# Antibody Fv variants against an N-acetyltransferase domain-containing protein

Target sequence: MDIAQEETNTKGRYTATLDGHTGEMTYSRSSPHLIIVDHTFVPDALRGKGVGQALALHAIEEARKGSWKIIPLCPFMRAQVMRHPEWRDVIQG

Starting Fv sequence: VH: EVQLVESGGGLVQPGGSLRLSCAASGFDVRYYEIHWVRQAPGKGLEWVAYIIPEYDFESYADSVKGRFTISADTSKNTAYLQMNSLRAEDTAVYYCARSYVSGRIRTFYWGQGTLVTVSS VL: DIQMTQSPSSLSASVGDRVTITCRASQSIYNFLAWYQQKPGKAPKLLIYSASSLQSGVPSRFSGSRSGTDFTLTISSLQPEDFATYYCQQLIGVPLTFGQGTKVEIK

Predicted complex (target, then binder):
């Protein structure tokens, strides 16, 4: 499962494509050191296949590599963070 | 117009059960966080639980974990709070609320509340 | 969990008074804070979102501000309809937590 990333100005997203369907996680960048994850969408066809979890993990790994923090405002991302206390090194809130 | 209408409150004995309903209109509950918040008489607001129907995810306050179950029926645009093993300290007005996130903004829209009284 | 410490617990004021209510968060919540007004028997009504943004339909005598983890609700000139209980709520993390409330009473 390939995860692509794009960021234009202060808006960004991660996208994952599986079986011809695409899930996404969107964020806004408040500074070089902080992003706010505001939305996650996983198509019904991809439910139960770990696409949302893969997007969340990718966002965490990128925050570690880039040394920024994540505000998990989006309901899905917040639920994932609550299940992963080991991710708190890059979480604000 | 966005509207949340709670129902199902009433008088119940300790150890009893009730199911609260939160009927929504003006939006699709599938795509929103639906929360329950309660307020004991003369007291402040206490978060109880939430559900994200789209992701089949729910979470509970420690004070109700194991006793309460939140659920949703998206075909009826309704969320539910099943309350089991009720205690006197569960006596409260129970509100449902919709949480919405747009960009950097989170807002809460409240229902009118339904009273649950747990008393012998 | 993020604790919200709200003060005062109650206050008495006259129509026309300037009223200030504060909340302090136990950790950074940025601007993810709401202020509510609640009258007896009614649901909380949103006044301020994002710490300082006035909700549509709310009179301009209400304002909110933030300094670090300290948040303030100000009513510039208290009106008879403003006697109520006020709550802050943090909206950054679950559980979503509230201040204990401030009852504003008529003097």
């Amino acid at each position: 499962m390939d995860i692509a990333q794009e960021e234009t100005n202060t808006k960004g997203r991660y996208t994952a494509t599986l079986d011809g369907h695409t899930g996404e996680m969107t964020y806004s960048r408040s500074s070089p050191h902080l992003i706010i994850v505001d939305h996650t969408f996983v198509p019904d066809a991809l439910r139960g296949k770990g696409v949302g979890q893969a997007l969340a993990l990718h966002a965490i790994e990128e925050a570690r590599k880039g040394s920024w923090k994540i505000i998990p405002l989006c309901p899905f991302m917040r639920a994932q963070v609550m299940r992963h206390p080991e991710w708190r090194d890059v979480i604000q809130g | 117009e966005v509207q949340l209408v709670e129902s199902g409150g009433g008088l119940v004995q300790p150890g009893g059960s009730l199911r609260l309903s939160c009927a929504a209109s003006g939006f699709d509950v599938r795509y929103y966080e639906i929360h329950w918040v309660r307020q004991a008489p003369g007291k402040g607001l206490e978060w109880v639980a939430y559900i994200i129907p789209e992701y089949d995810f729910e979470s509970y306050a420690d004070s109700v974990k194991g006793r309460f179950t939140i659920s949703a029926d998206t075909s009826k645009n309704t969320a539910y709070l099943q309350m089991n093993s009720l205690r006197a300290e569960d006596t409260a007005v129970y509100y449902c609320a919709r949480s919405y996130v747009s960009g950097r903004i989170r807002t809460f829209y409240w229902g009118q509340g339904t009273l649950v009284t747990v008393s012998s | 969990d993020i604790q919200m410490t709200q003060s005062p617990s109650s206050l008495s004021a006259s129509v026309g008074d300037r009223v200030t209510i504060t909340c302090r968060a136990s950790q950074s919540i940025y601007n993810f804070l709401a202020w509510y007004q609640q009258k007896p028997g009614k649901a909380p009504k949103l006044l301020i979102y994002s710490a300082s943004s006035l909700q549509s339909g709310v009179p301009s005598r209400f304002s909110g501000s933030r300094s670090g983890t300290d948040f303030t609700l100000t009513i510039s000139s208290l009106q008879p309809e403003d006697f109520a209980t006020y709550y802050c709520q943090q909206l950054i993390g679950v559980p979503l937590t509230f201040g204990q409330g401030t009852k504003v009473e008529i003097k």

The site centered on a target helix bearing Pro75, Phe76, Arg78, Ala79 and Arg83, together with neighboring strands and Leu73. Heavy-chain CDRs 1 and 2 faced the helix, heavy-chain CDR3 reached the strands, and the light chain covered Leu34 and Ile71. All structures and binding outcomes here were predicted from modeled complexes, not measured.

Binder residues carry H: or L: for the heavy or light chain, and unprefixed residues belong to the target. Numbering is sequential along each chain. Each variant was built on the current lead, initially the starting design, and compared with it.

1. Aspartate in place of H:Phe57 came with threonine in place of L:Ile92. The phenylalanine had rested on Ala79 and Arg83, the isoleucine on Ile71 and Gly93. In short, predicted binding was far worse. No reliable pose emerged, perhaps because two nonpolar contacts turned polar at once.

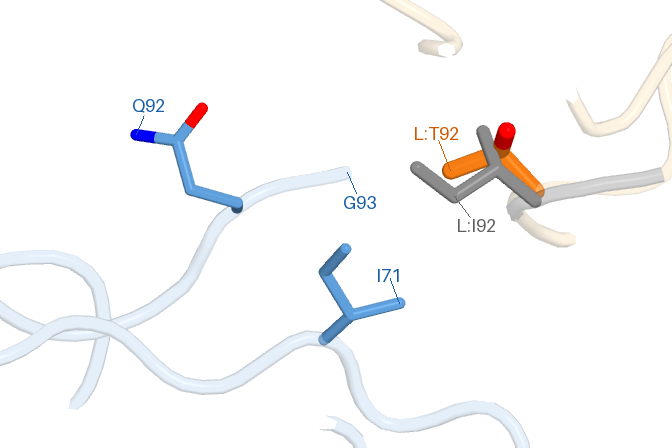
Threonine in place of L:Ile92, overlaid on the earlier pose near Ile71, Gln92 and Gly93, with the old side chain gray, the new orange and target residues blue. Each close-up shows one of several predicted models, with close polar atoms joined by dashes; the description keeps to bonds found in a majority of the models.

2. Tryptophan went in place of H:Tyr50, which only grazed Arg78 and Met82. Adding it was predicted to tighten binding, and this variant became the lead. The larger ring lay against Arg78, a favorable pairing that probably outweighed the loss of H:Arg106's hydrogen bond to the Leu73 backbone.

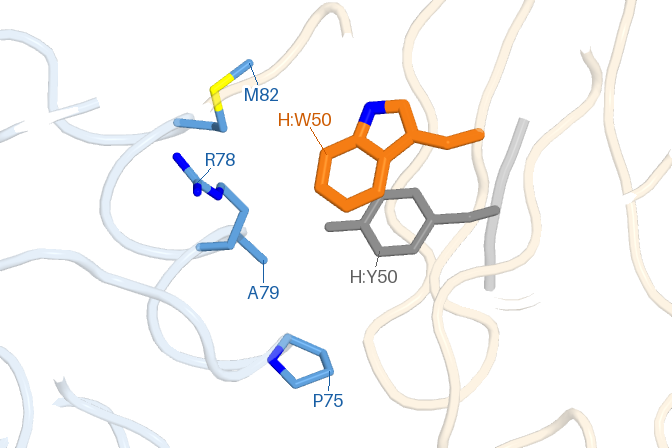
Tryptophan in place of H:Tyr50, with Pro75, Arg78, Ala79 and Met82.

3. Aspartate in place of H:Tyr31, which brushed Pro75, accompanied tyrosine in place of H:Trp50, which lay against Arg78. The pair was expected to come out far behind the current lead, and gave no dependable pose. Since the starting design had docked with H:Tyr50, suspicion fell on the aspartate, although the slight contact it replaced explained little.

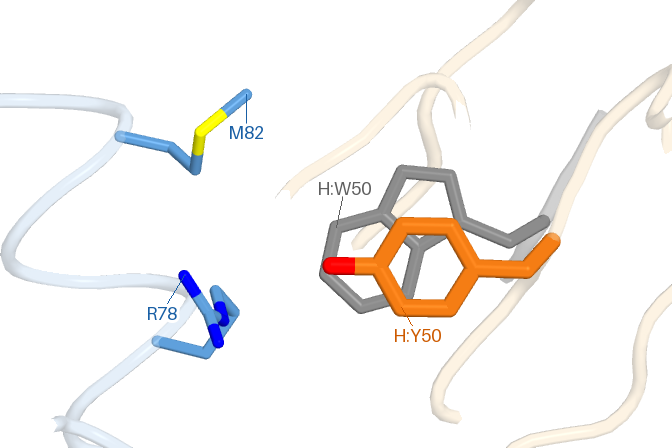
Tyrosine in place of H:Trp50, overlaid on the earlier pose near Arg78 and Met82.

4. This variant had tyrosine in place of H:Glu33, which touched Pro75, and valine in place of L:Phe32, which covered Ile36, Ile71 and Leu73. With both included, the modeled binder greatly underperformed the current lead. Its placement was uncertain. Removing an acid near Arg78 or shrinking the cover on that hydrophobic patch could each have contributed.

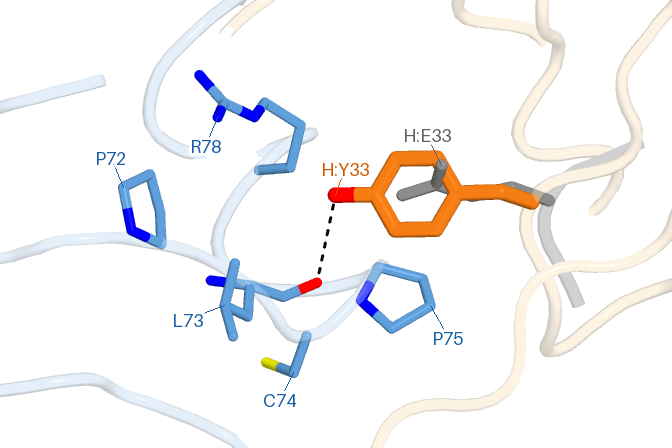
Tyrosine in place of H:Glu33, with Leu73, Pro75 and Arg78.

5. Valine in place of H:Tyr55 joined threonine in place of L:Ile92 and aspartate in place of L:Gly93. The tyrosine had contacted Pro75, Phe76 and Arg83; the isoleucine Ile71, Arg78, Gln92 and Gly93; and the glycine, faintly, Arg78 and Gly93. The combination hurt predicted binding severely and left no credible pose. Lost nonpolar surface was a plausible cause, but no mutation was isolated.

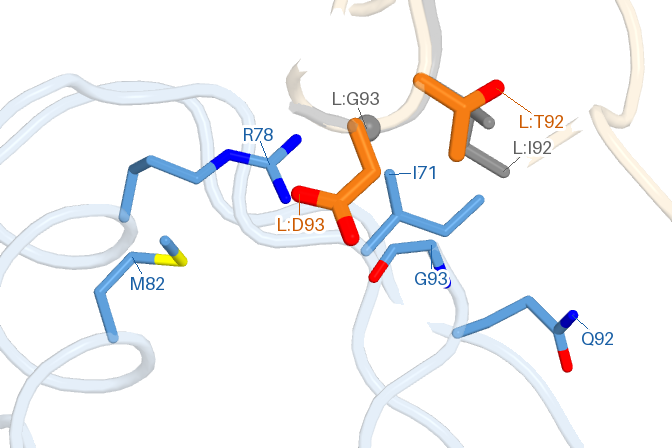
Threonine in place of L:Ile92 and aspartate in place of L:Gly93, overlaid on the earlier pose near Ile71, Arg78 and Gly93.

6. Valine in place of H:Ile52, which sat on Pro75, came with methionine in place of H:Tyr55, which sat on Pro75 and Phe76. The computed outlook was positive, and the pair became the lead. Valine kept the Pro75 contact, while methionine lay along Phe76, Ala79 and Gln80 and retained a backbone hydrogen bond to Arg83. Together they may have fitted the helix more closely.

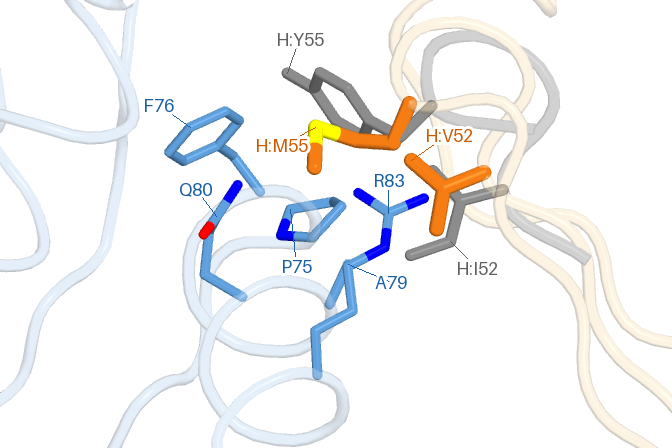
Methionine in place of H:Tyr55 and valine in place of H:Ile52, with Pro75, Phe76, Ala79, Gln80 and Arg83.

7. Tyrosine in place of H:Trp50 was paired with phenylalanine in place of H:Val52. The old residues had touched Arg78 and Met82, and Pro75, respectively. The prediction, in brief, was much worse. No trustworthy pose was found, so the contacts offered no explanation.

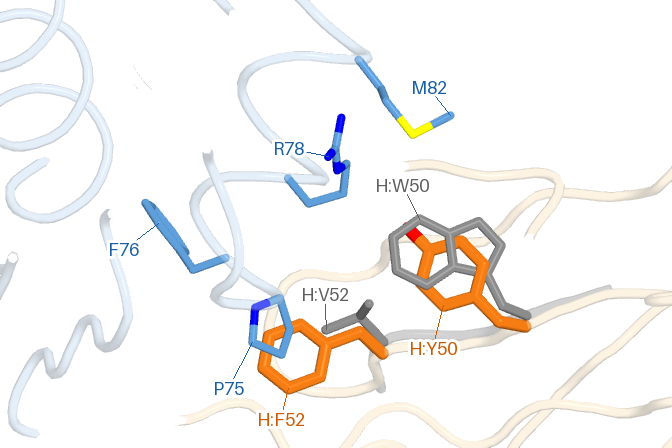
Tyrosine in place of H:Trp50 and phenylalanine in place of H:Val52, overlaid on the earlier pose near Pro75, Phe76, Arg78 and Met82.

8. Tyrosine went in place of H:Met55, which touched Phe76, Ala79, Gln80 and Arg83. Adding it left predicted binding about the same, and the lead kept methionine. The tyrosine met Pro75 and Phe76 and hydrogen-bonded to the Thr40 backbone. H:Arg106 regained its Leu73 bond, while H:Trp50 lost Met82 and H:Arg104 lost packing against Ser28. These changes apparently balanced, hinting that H:Val52 had mattered in variant 6.

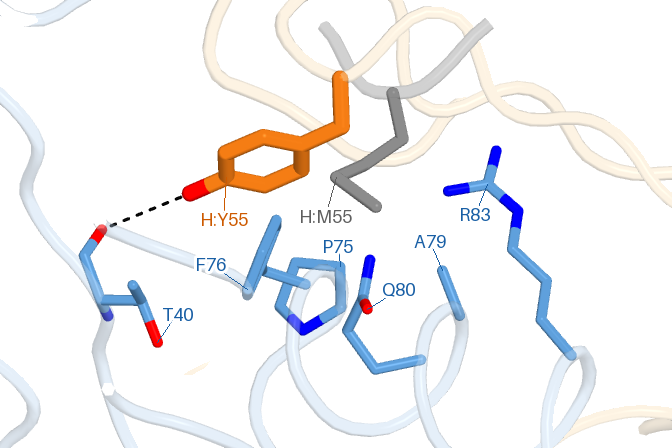
Tyrosine in place of H:Met55, with Thr40, Pro75, Phe76, Ala79, Gln80 and Arg83.

9. Tyrosine in place of H:Met55, on the helix from Phe76 to Arg83, was combined with valine in place of L:Tyr30, which covered Leu34, Ile71 and Gln92. This was expected to finish behind the current lead. H:Tyr55 again met Pro75 and Phe76 and H:Trp50 lost Met82, while valine scarcely reached Leu34 and Ile71. With tyrosine alone neutral, the shorter light-chain residue was the likely cause.

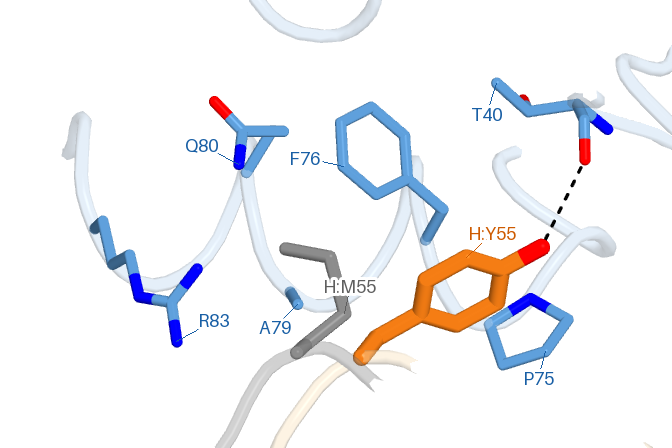
Tyrosine in place of H:Met55, with Thr40, Pro75, Phe76, Ala79 and Arg83.

10. Tyrosine in place of H:Trp50 and phenylalanine in place of H:Val52 were joined by aspartate in place of H:Glu54. The tryptophan had touched Arg78 and Met82, the valine Pro75, and the glutamate only the edge of Arg47. With all three included, the binder was predicted to outbind the current lead, and replaced it. Tyrosine contacted Met82, phenylalanine spanned Pro75 and Phe76, and aspartate formed a salt bridge with Arg47. Only the aspartate separated this from variant 7, suggesting that the shorter acid anchored the loop in this setting.

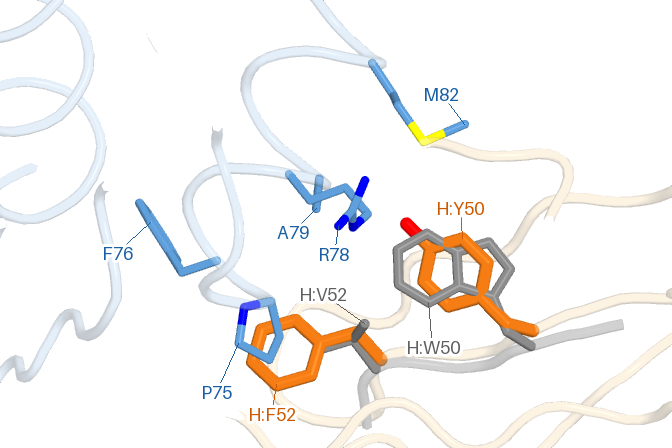
Tyrosine in place of H:Trp50 and phenylalanine in place of H:Val52, with Pro75, Phe76, Arg78 and Met82.

11. Aspartate went in place of H:Glu33, which lay against Pro75 and Arg78 and formed a salt bridge with the latter. It harmed modeled binding greatly. The binder adopted a different pose, with the aspartate paired to Lys11. Charge was conserved, so glutamate's extra carbon was probably needed to reach Arg78.

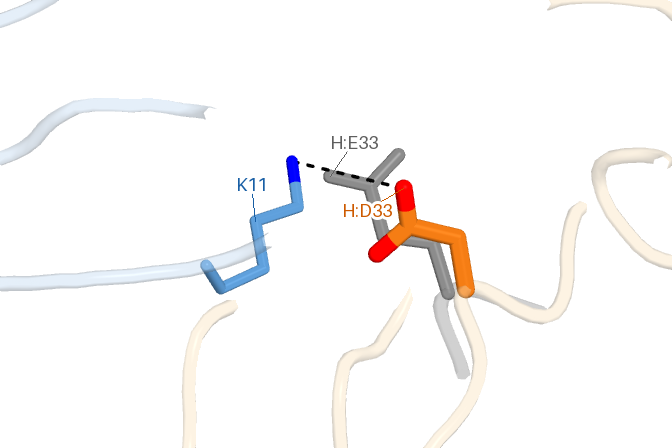
Aspartate in place of H:Glu33 near Lys11, with the old binder overlaid on the new pose.

12. Valine in place of L:Tyr30, which covered Leu34, Ile71 and Gln92, was tried alone. The predicted outlook was strongly negative. Valine only skimmed all three residues, suggesting, as in variant 9, that hydrophobicity without reach was insufficient.

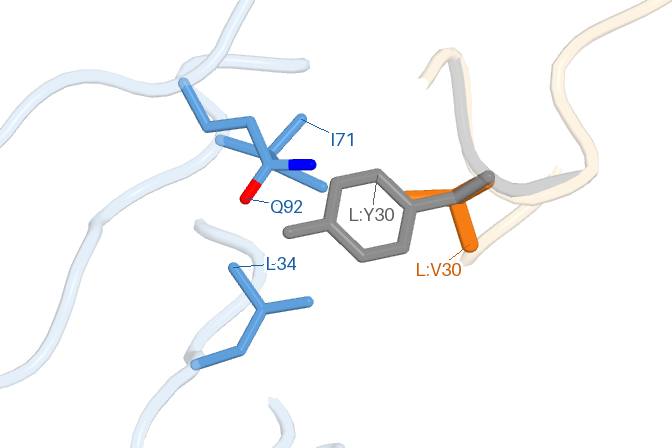
Valine in place of L:Tyr30, with Leu34, Ile71 and Gln92.

13. Glutamate in place of H:Phe57 came with tyrosine in place of H:Gly103. The ring had rested on Ala79, Met82 and Arg83, while the glycine grazed Ile36, Asp38 and Leu73. The computed verdict was far worse, with no convincing pose. An acid may have suited that largely nonpolar contact poorly, or tyrosine may have crowded the loop.

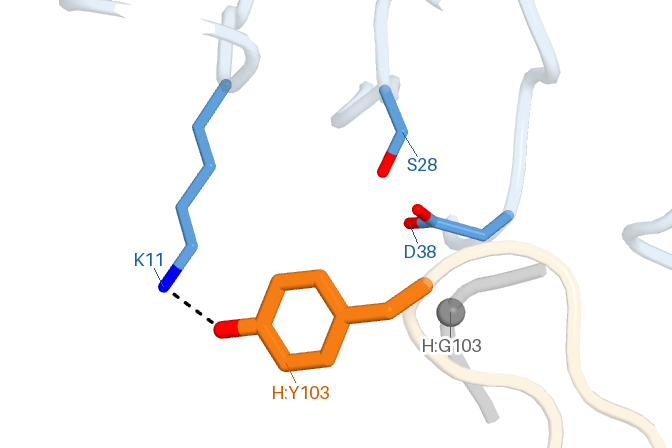
Tyrosine in place of H:Gly103, with Lys11, Ser28 and Asp38.

14. Tyrosine in place of L:Leu91 accompanied leucine in place of L:Gly93. Both old residues had brushed Arg78, and the glycine also brushed the target's Gly93. Adding the pair was predicted to weaken binding sharply. The pose was unresolved, and although extra bulk might have distorted the loop, such faint contacts could not establish why.

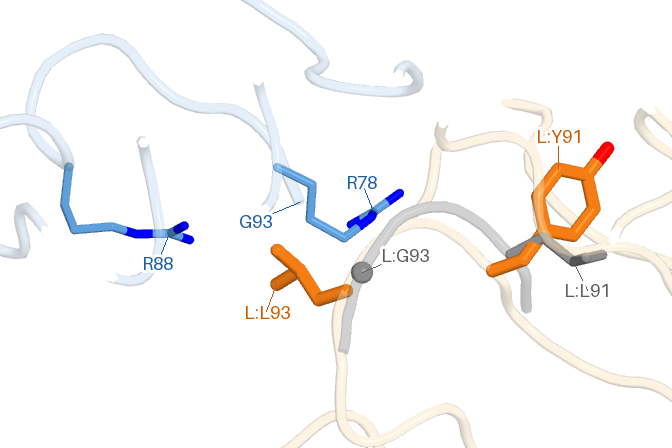
Leucine in place of L:Gly93 and tyrosine in place of L:Leu91, overlaid on the earlier pose near Arg78, Arg88 and Gly93.

15. Glutamate in place of H:Phe57, which covered Ala79, Met82 and Arg83, was paired with asparagine in place of H:Gly103, which skimmed Ile36, Asp38 and Leu73. This was expected to trail the current lead by a wide margin, and had no reliable pose. Every acid tried at H:57 had fared badly despite nearby Arg83, though never alone, and losing glycine's flexibility could also have mattered.

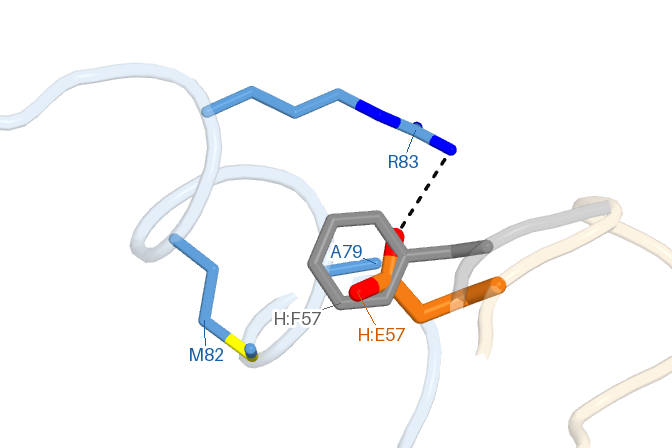
Glutamate in place of H:Phe57, with Ala79, Met82 and Arg83.

16. Isoleucine in place of H:Glu33 came with glycine in place of L:Tyr30. The glutamate had touched Pro75 and paired with Arg78, and the tyrosine had covered Leu34, Ile71 and Gln92. With these included, the modeled binder fell far short of the current lead and could not be placed with confidence. Both losses probably counted, as each position had proved sensitive alone.

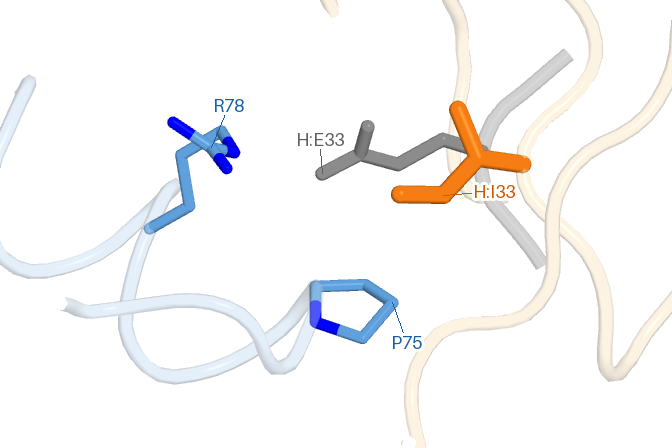
Isoleucine in place of H:Glu33, overlaid on the earlier pose near Pro75 and Arg78.

Variant 10 was the best overall, with a confidently modeled interface and far better predicted binding than the start. It differed from the starting design by H:Phe52, H:Asp54 and H:Met55.

Final Fv sequence: VH: EVQLVESGGGLVQPGGSLRLSCAASGFDVRYYEIHWVRQAPGKGLEWVAYIFPDMDFESYADSVKGRFTISADTSKNTAYLQMNSLRAEDTAVYYCARSYVSGRIRTFYWGQGTLVTVSS VL: DIQMTQSPSSLSASVGDRVTITCRASQSIYNFLAWYQQKPGKAPKLLIYSASSLQSGVPSRFSGSRSGTDFTLTISSLQPEDFATYYCQQLIGVPLTFGQGTKVEIK

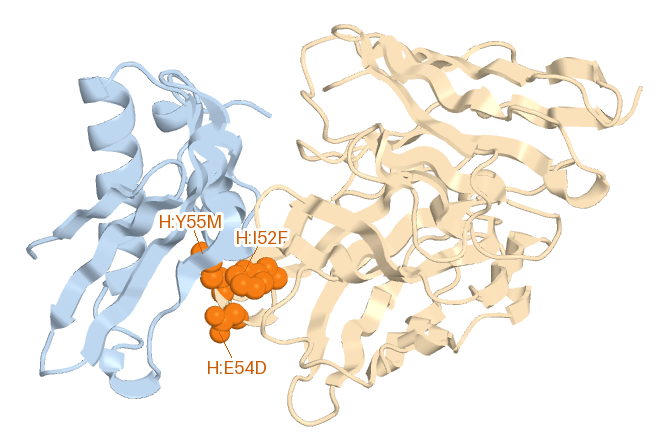
The final complex, with the target pale blue, the binder pale orange and side chains differing from the start as orange spheres.

For this target, the predictions favored two acids of particular lengths: glutamate at H:33 for Arg78 and aspartate at H:54 for Arg47. Between them, the helix was best covered by H:Tyr50, H:Phe52, H:Met55 and H:Phe57, with the first two rings favored together only alongside H:Asp54. Tyrosine had matched methionine at H:55 in an earlier lead.

The patch around Leu34, Ile71 and Leu73 favored a large side chain such as tyrosine at L:30, supported by L:Phe32 and L:Ile92. H:Arg104 hydrogen-bonded to Ser28, Arg29 and Ser30, while H:Val101, H:Arg106 and L:Val94 added packing, though these four were never varied.

The clearest predicted penalties came from shortening H:Glu33 or L:Tyr30. On weaker evidence from combined mutations, the models also disfavored acids at H:31 and H:57, valine at L:32, threonine at L:92, and replacement of H:Gly103 or L:Gly93.